Design review: an antibody Fv against a DUF2442 domain-containing protein

The binder covers a mixed surface on a DUF2442 domain-containing protein from Hyphomicrobiales: an acidic turn, an exposed strand, and a hydrophobic patch bordered by helices and a glycine-rich loop. All structures and outcomes here are computed, not measured, and real binding may differ.

Target sequence: MTEGLRIASADVVRHGVLQVRWADGTSGLVDLKGIIARGGVFAFLSRETAFAKVSVSADGRGVQWTDPDGDIISIASDALAARLNVVTDLAA

Starting binder: VH: EVQLVQSGAEVKKPGDSLKISCKGSGYTFTDYKIGWVRQKPGKGLEWMGIISPRTSTPRYSPSSLGQVSISVDKSISTAYLQWSSLKASDTAMYYCARLPIGRFGGISYYYFDYWGQGTLVTVSS VL: QSVLTQPPSVSAAPGQKVTISCSGSNSNFGYAVVSWYQQLPETAPKLLIYENNKRPSGIPDRFSGSKSGTSATLGITGLQTGDEADYYCGTEDNIDIGYVFGTGTKVTVL

The predicted pose of the binder on its target:
Amino acid sequence: MTEGLRIASADVVRHGVLQVRWADGTSGLVDLKGIIARGGVFAFLSRETAFAKVSVSADGRGVQWTDPDGDIISIASDALAARLNVVTDLAA
Amino acid sequence: EVQLVQSGAEVKKPGDSLKISCKGSGYTFTDYKIGWVRQKPGKGLEWMGIISPRTSTPRYSPSSLGQVSISVDKSISTAYLQWSSLKASDTAMYYCARLPIGRFGGISYYYFDYWGQGTLVTVSS
Amino acid sequence: QSVLTQPPSVSAAPGQKVTISCSGSNSNFGYAVVSWYQQLPETAPKLLIYENNKRPSGIPDRFSGSKSGTSATLGITGLQTGDEADYYCGTEDNIDIGYVFGTGTKVTVL
């Protein structure tokens, strides 16, 4: 539904894992190691230095990397939210 | 309309060199990677490699590495597959195909959307 | 390199339904995004299904795709003689920037 699930920040915790914080205050760890292991567009992120260059898109709707060919490779905010690995307190 | 038009069929002998071509039209050539796919007689599809026209940088499957060269001339929107010394086992249909980056569930992935008509290469003594 | 296993052939009468399975040998198949390619006799392959279950423009809705964690399935309902072709699943390989096709399935219309 909402295009407004905006990411406020995304920080690398370790190779393949981001700490993601959303504008609504939701936050947690997102484990991307399975997606990286899938290969294909994400294969270059098997290098830790490439993974470390993650950025939040200008509209906050995803995280992205630039691959060696200059292509933008991305994971949308909703996809990150669906993969939260931290049980959050429901009493927000 | 997006089109990939390949060079014509080739009949060669073992040891011959060969360069086959794939010309793209109907889109901005440098925006999409091009992949090469081999189909040996009576067999399935086998991915050989890809090239980015933007960087002219090829990448190869393990079975193709050191066996063929993939290149591009972006001034004429054309990708190439080239052998320095053909073997009888290189007899196959060769397809080029465009490799966009799509999204599923908000996550990027590769697939092939448009295919060339194929170039049959026959290598026999 | 990964292997995607398909049955070698399936057949049915016109109007019937066939299904084609595509099974990955890799424990990461749950993350795979599957496309299907149709290769009519003496022609190049064409994209039939992408995003596991979506049809490009011009592909009729009697072609359908689905995916579970262990396999993907192409379904063809209302089988027509023009559907007689080889069908390949495909997905990104788990090594580098690679791609893998299934072993291929010949559909025969009886």

Numbering runs sequentially along each chain, not by an antibody scheme. At the start, heavy-chain Lys33, Arg54 and Arg59 face the target's acidic Asp67, Asp69 and Asp71. CDR-H3 pairs with the strand and covers target Val41, Phe42 and Ile73, while the light chain meets target Arg38 and Gly40.

Variant 1. Light-chain Gly98→Met changes a CDR-L3 residue that grazes target Gly40. Per the prediction, the swap appears to boost binding greatly, and this becomes the current lead. Methionine also only grazes Gly40, and light-chain Asp96 loses its backbone hydrogen bond there, so the contacts do not explain the gain.

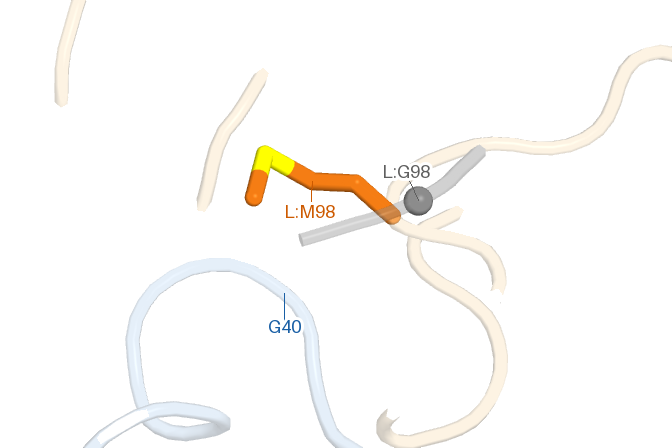
Light-chain Gly98→Met beside target Gly40, with the old residue gray, the new one orange and the target blue. In every panel, a dashed line is a polar contact in that particular model; only those that persist from model to model count as bonds in the text.

Variant 2. Heavy-chain Tyr109→Arg and Tyr110→His alter CDR-H3, where the first tyrosine brushes target Arg38 and Val41 and the second rests on Gly40 and Val41. The modelled binder is likely far looser than the current lead. No reliable pose emerges. Losing aromatic cover over the target loop may matter, but neither swap is isolated.

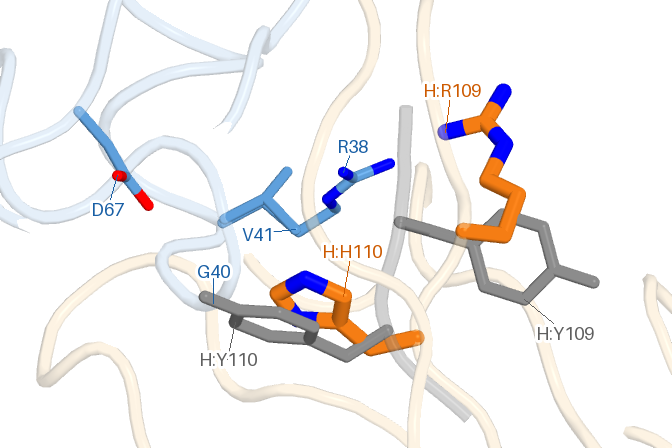
Heavy-chain Tyr109→Arg and Tyr110→His, overlaid on the earlier pose near target Arg38, Gly40 and Val41.

Variant 3. Heavy-chain Ile107→Ser replaces a CDR-H3 side chain nestled against target Phe42, Ile75 and Ala79. For this binder, the swap is predicted to hinder binding severely. The complex cannot be placed with confidence. Small, polar serine probably leaves the hydrophobic patch unfilled.

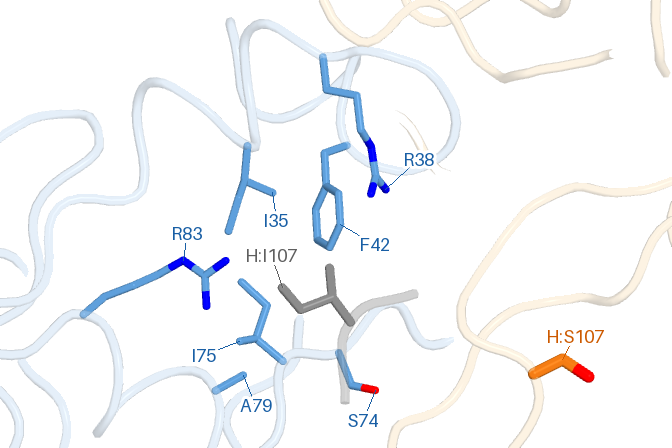
Heavy-chain Ile107→Ser, overlaid on the earlier pose near target Phe42, Ile75 and Ala79.

Variant 4. Light-chain Glu92→Asp shortens a CDR-L3 residue that salt-bridges target Arg38, lies against Gly40 and hydrogen-bonds to the Val41 backbone. The computed outcome is a large loss of binding. Aspartate keeps these contacts and adds a backbone bond to Gly40, while light-chain Asp93 settles against Arg38. The contacts leave the loss unexplained, though shorter reach could strain the loop.

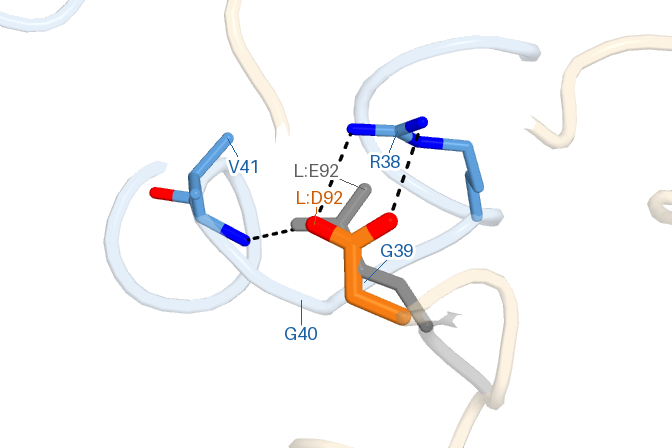
Light-chain Glu92→Asp with target Arg38, Gly40 and Val41.

Variant 5. Heavy-chain Ile107→Leu changes the residue covering target Phe42, Ile75 and Ala79, and light-chain Tyr31→Asp replaces a CDR-L1 ring lying on target Gly34 and Arg38. In the model, the pair appears to compromise binding badly. Leucine trades Ala79 for target Ile35, aspartate only skims target Arg38 and Arg83, and heavy-chain Ser108 shifts from target Ile73 to Val41. Either the altered branching or the lost ring could be responsible.

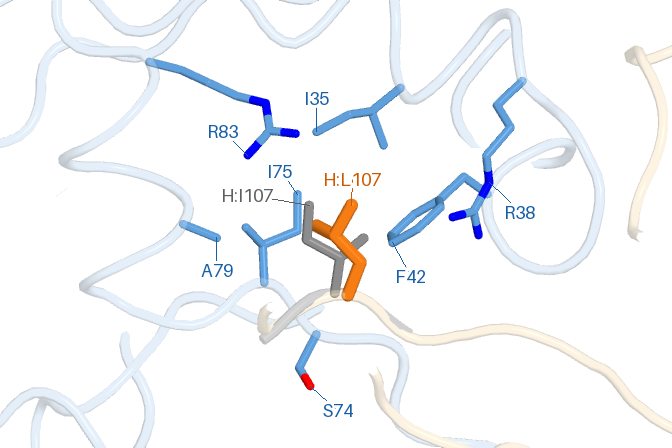
Heavy-chain Ile107→Leu among target Ile35, Phe42, Ile75 and Ala79.

Variant 6. Heavy-chain Pro100→Ala, at a CDR-H3 position without steady target contact, accompanies light-chain Tyr31→Asp, again removing the ring from target Gly34 and Arg38. The binder is predicted to be tighter, and both swaps join the current lead. Alanine makes no lasting contact, aspartate skims target Arg38 and Arg83, and heavy-chain Ile101 leaves target Ile73. A freer backbone or charge attraction may help. The result casts suspicion on the leucine in variant 5.

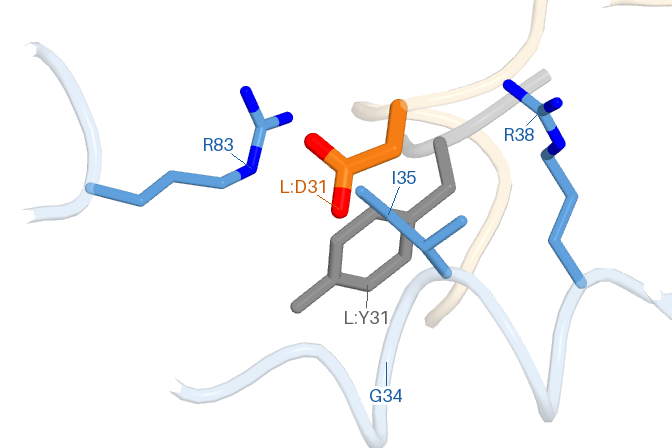
Light-chain Tyr31→Asp near target Gly34, Arg38 and Arg83.

Variant 7. Heavy-chain Arg103→Gln and Gly106→Asp sit in CDR-H3, where arginine brushes target Ser74 through Ala76 and glycine pairs with the Ala76 backbone. For this binder, the pair is expected to hinder binding strongly. Glutamine hydrogen-bonds to Ser74, and light-chain Ile95 loses target Ser46. Aspartate keeps the backbone bond and presses on Ala76 but approaches target Asp78, making repulsion a plausible, unisolated cause.

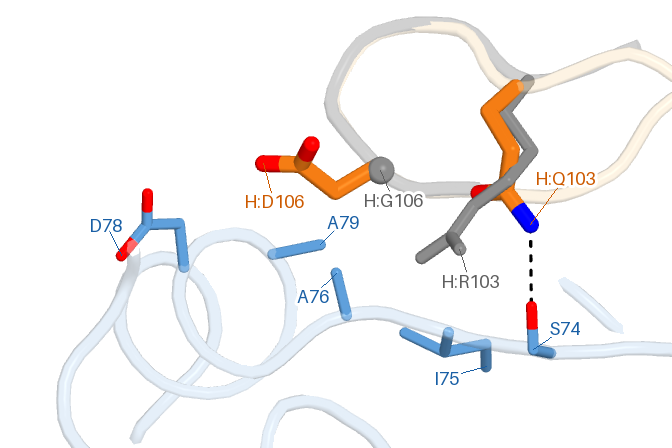
Heavy-chain Arg103→Gln and Gly106→Asp with target Ser74, Ala76 and Asp78.

Variant 8. Heavy-chain Ser108→Thr comes with light-chain Glu92→Asp. The CDR-H3 serine hydrogen-bonds to target Arg38 and Ser74 and fits against Phe42 and Ile73, while the glutamate holds Arg38, Gly40 and Val41. The predicted outcome is a large loss of binding. No dependable pose results. Aspartate is already costly alone, so threonine's share is unclear here.

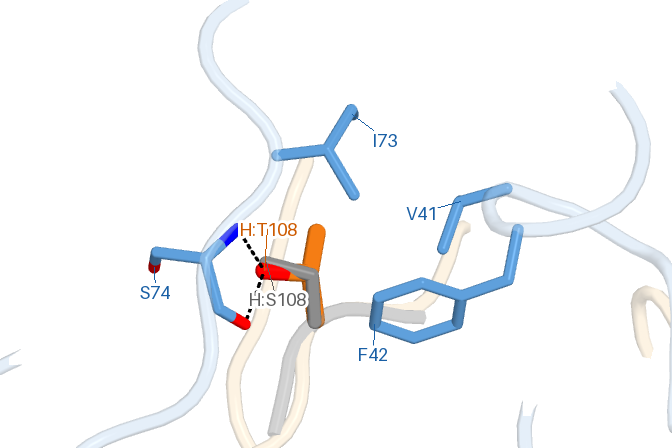
Heavy-chain Ser108→Thr with target Val41, Phe42, Ile73 and Ser74.

Variant 9. Light-chain Asn94→Tyr enlarges a CDR-L3 residue lightly touching target Ala37 through Gly40. Per the prediction, it appears to compromise binding sharply. Tyrosine gains no firm contact, and neighboring light-chain Ile95 loses target Ser46. The ring's bulk may displace the binder's loop.

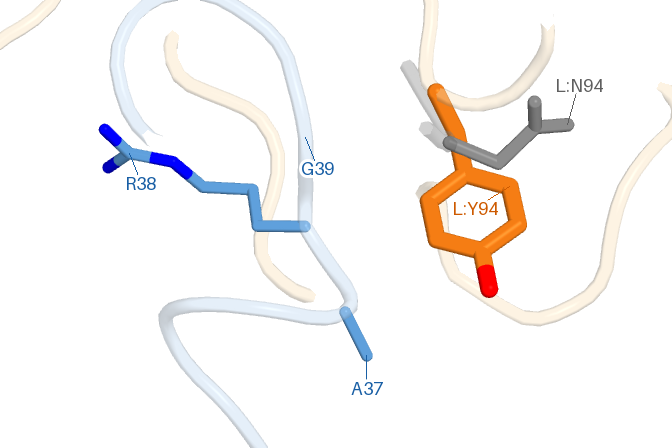
Light-chain Asn94→Tyr beside target Ala37, Arg38 and Gly39.

Variant 10. Heavy-chain Ser108→Thr, now alone, adds a methyl group where serine meets target Phe42, Ile73 and Ser74. The modelled binder is likely much looser than the current lead. The hydrogen bonds survive, and light-chain Asn94 gains a backbone bond to target Arg38. However, threonine trades Phe42 for target Val41, which heavy-chain Ile101 loses, suggesting that the site is too cramped for a branch.

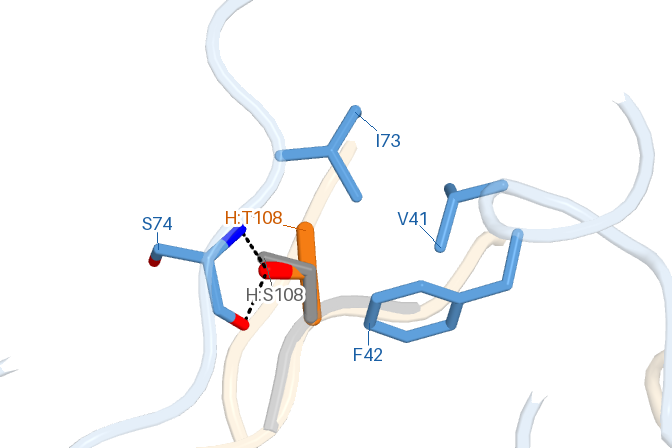
Heavy-chain Ser108→Thr among target Val41, Phe42, Ile73 and Ser74.

Variant 11. Light-chain Asp93→Tyr changes a CDR-L3 residue at the fringe of target Arg38 through Gly40. For this binder, the swap is predicted to help binding, and it enters the current lead. Tyrosine only brushes target Ala37 and Arg38, but light-chain Asn94 gains a backbone hydrogen bond with Arg38. The benefit may come indirectly, through loop shape.

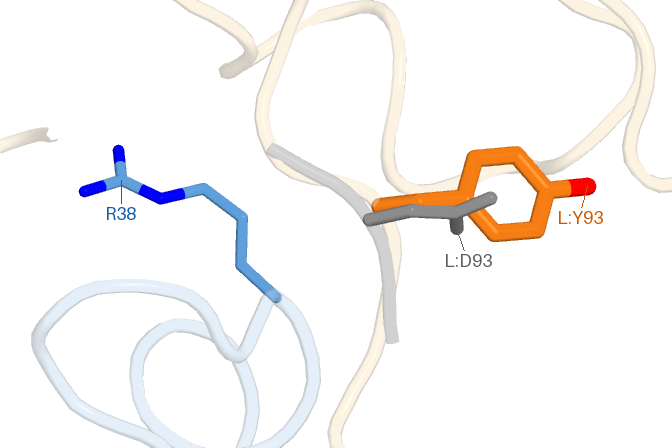
Light-chain Asp93→Tyr beside target Arg38.

Variant 12. Heavy-chain Lys33→Tyr replaces the CDR-H1 salt-bridge partner of target Asp67, Asp69 and Asp71, and heavy-chain Ser108→Gln lengthens the residue bonded to target Ser74. The computed outcome is a steep loss of binding. Tyrosine offers only a hydrogen bond to Asp69, glutamine gives up target Ile73 and some bonding to Ser74, and heavy-chain Ile101 loses its packing. Lost charge pairing and crowding could both contribute.

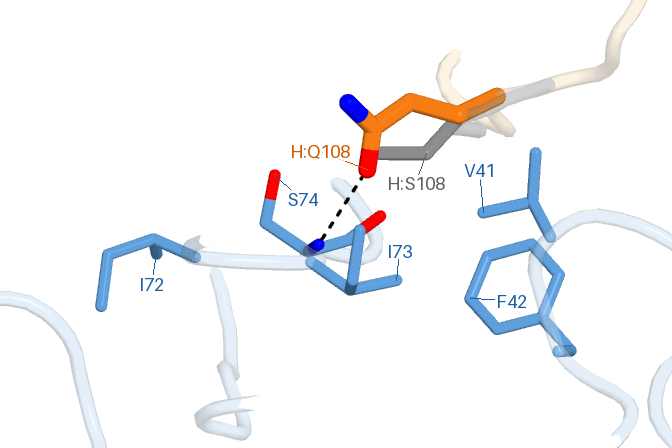
Heavy-chain Ser108→Gln with target Val41, Phe42, Ile73 and Ser74.

Variant 13. Heavy-chain Ile101→Val trims a CDR-H3 side chain spanning target Val41 and Asp71. In the model, this appears to compromise binding greatly. Valine reaches only Val41, and heavy-chain Arg54 loses its hydrogen bond to the target Gly70 backbone. Isoleucine's extra length probably helps seat the acidic turn.

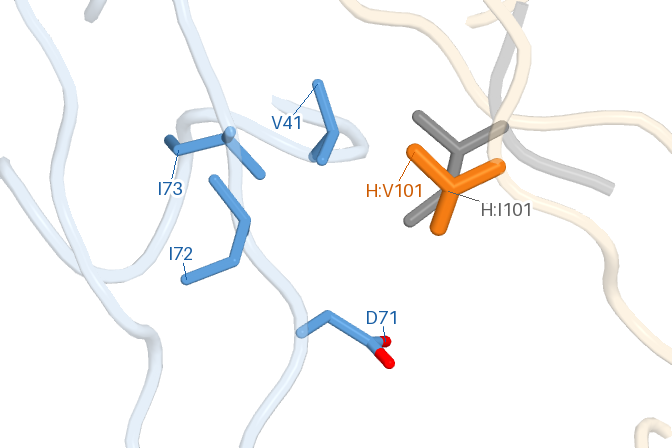
Heavy-chain Ile101→Val near target Val41, Asp71 and Ile73.

Variant 14. Heavy-chain Tyr110→His, on its own, changes the ring over target Gly40 and Val41. The binder is expected to be far looser than the current lead. Histidine retains only Val41, heavy-chain Ile101 slips off that residue, and light-chain Ile95 leaves target Ala37. A smaller, more polar ring seems to support the surrounding packing poorly.

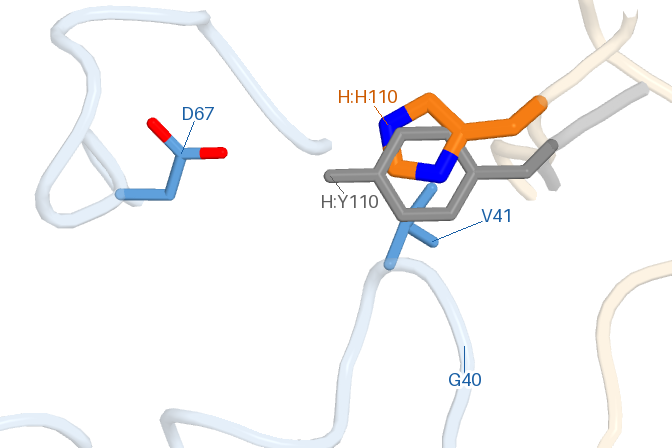
Heavy-chain Tyr110→His with target Gly40, Val41 and Asp67.

Variant 15. Light-chain Tyr93→Phe removes the hydroxyl from a ring grazing target Ala37 and Arg38. For this binder, the swap is modelled as binding-neutral, and tyrosine stays. Phenylalanine makes the same faint contacts, so the hydroxyl appears dispensable.

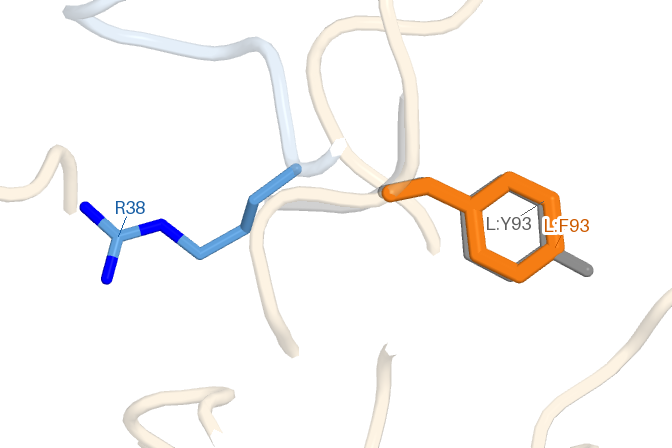
Light-chain Tyr93→Phe beside target Arg38.

Variant 16. Light-chain Val33→Ile alters a CDR-L1 residue skimming target Arg38, and light-chain Ile95→Ser replaces a CDR-L3 side chain seated on target Ile36, Ala37 and Ser46. The predicted outcome is a loss of binding. The new isoleucine still skims Arg38, serine merely brushes target Ala37 and Gly39, and heavy-chain Ile101 loses target Val41. Lost hydrophobic bulk is the likelier cause, though the swaps are not separated.

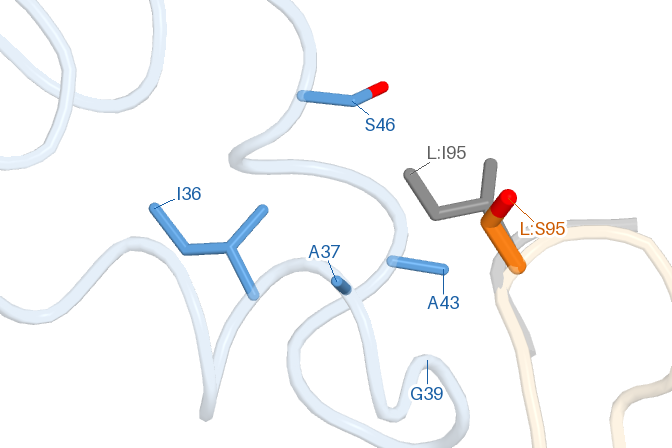
Light-chain Ile95→Ser near target Ile36, Ala37 and Ser46.

Variant 17. Heavy-chain Arg54→His changes a CDR-H2 residue that salt-bridges target Asp71 and hydrogen-bonds to the Asp69 and Gly70 backbone. Per the prediction, binding appears to suffer heavily. Histidine simply leans on Asp69, presumably lacking the reach and dependable charge this acidic turn favors.

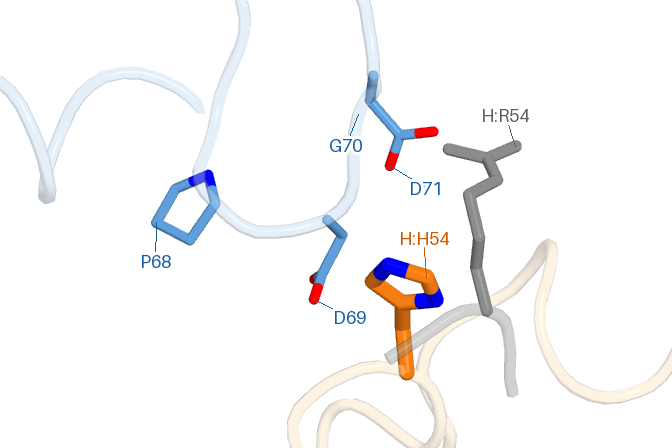
Heavy-chain Arg54→His with target Asp69, Gly70 and Asp71.

Variant 18. Light-chain Asn94→Thr changes a residue now sharing a backbone hydrogen bond with target Arg38. Modelled binding is on par with the current lead, which keeps asparagine. Threonine loses that bond and lightly touches target Ala37 through Gly40. Compact size may matter more here than the bond, which also weakens that bond as an explanation for variant 11.

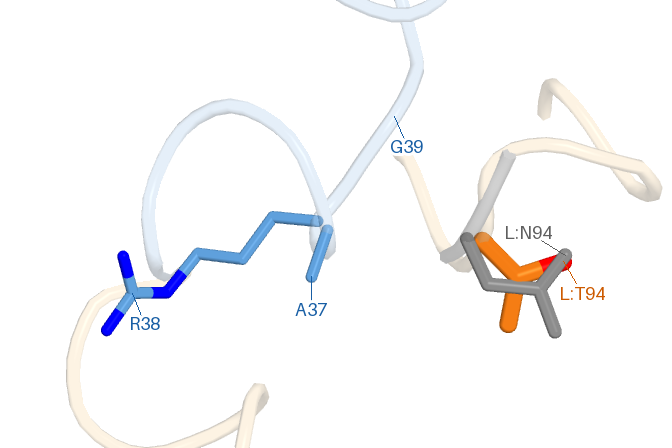
Light-chain Asn94→Thr beside target Ala37, Arg38 and Gly39.

The best design overall is variant 11, carrying heavy-chain Pro100→Ala and light-chain Tyr31→Asp, Asp93→Tyr and Gly98→Met. It is predicted to bind far better than the start, with a confidently modelled interface.

Final binder: VH: EVQLVQSGAEVKKPGDSLKISCKGSGYTFTDYKIGWVRQKPGKGLEWMGIISPRTSTPRYSPSSLGQVSISVDKSISTAYLQWSSLKASDTAMYYCARLAIGRFGGISYYYFDYWGQGTLVTVSS VL: QSVLTQPPSVSAAPGQKVTISCSGSNSNFGDAVVSWYQQLPETAPKLLIYENNKRPSGIPDRFSGSKSGTSATLGITGLQTGDEADYYCGTEYNIDIMYVFGTGTKVTVL

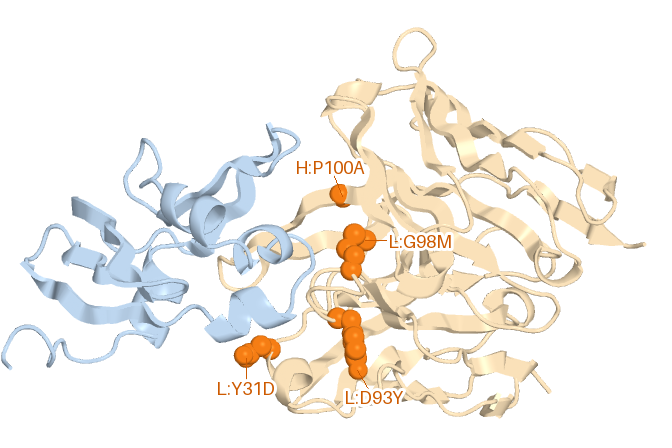
The final complex, with the target pale blue, the binder pale orange and side chains that differ from the start as orange spheres.

The predictions favor long, positive side chains at the target's acidic turn: heavy-chain Arg54 and, on less direct evidence, Lys33. Across the hydrophobic patch and strand, they favor isoleucine at heavy-chain 101 and 107, a small serine at 108 and a full tyrosine ring at 110. Around target Arg38, they favor the reach of light-chain Glu92, a compact residue at light-chain 94 and probably a hydrophobic one at 95.

Even conservative swaps at the main contacts are predicted to weaken binding, and an acid near target Asp78 looks risky. The computed gains come instead from positions that end up with little direct contact: methionine at light-chain 98, an aromatic ring at light-chain 93, and heavy-chain Ala100 together with light-chain Asp31.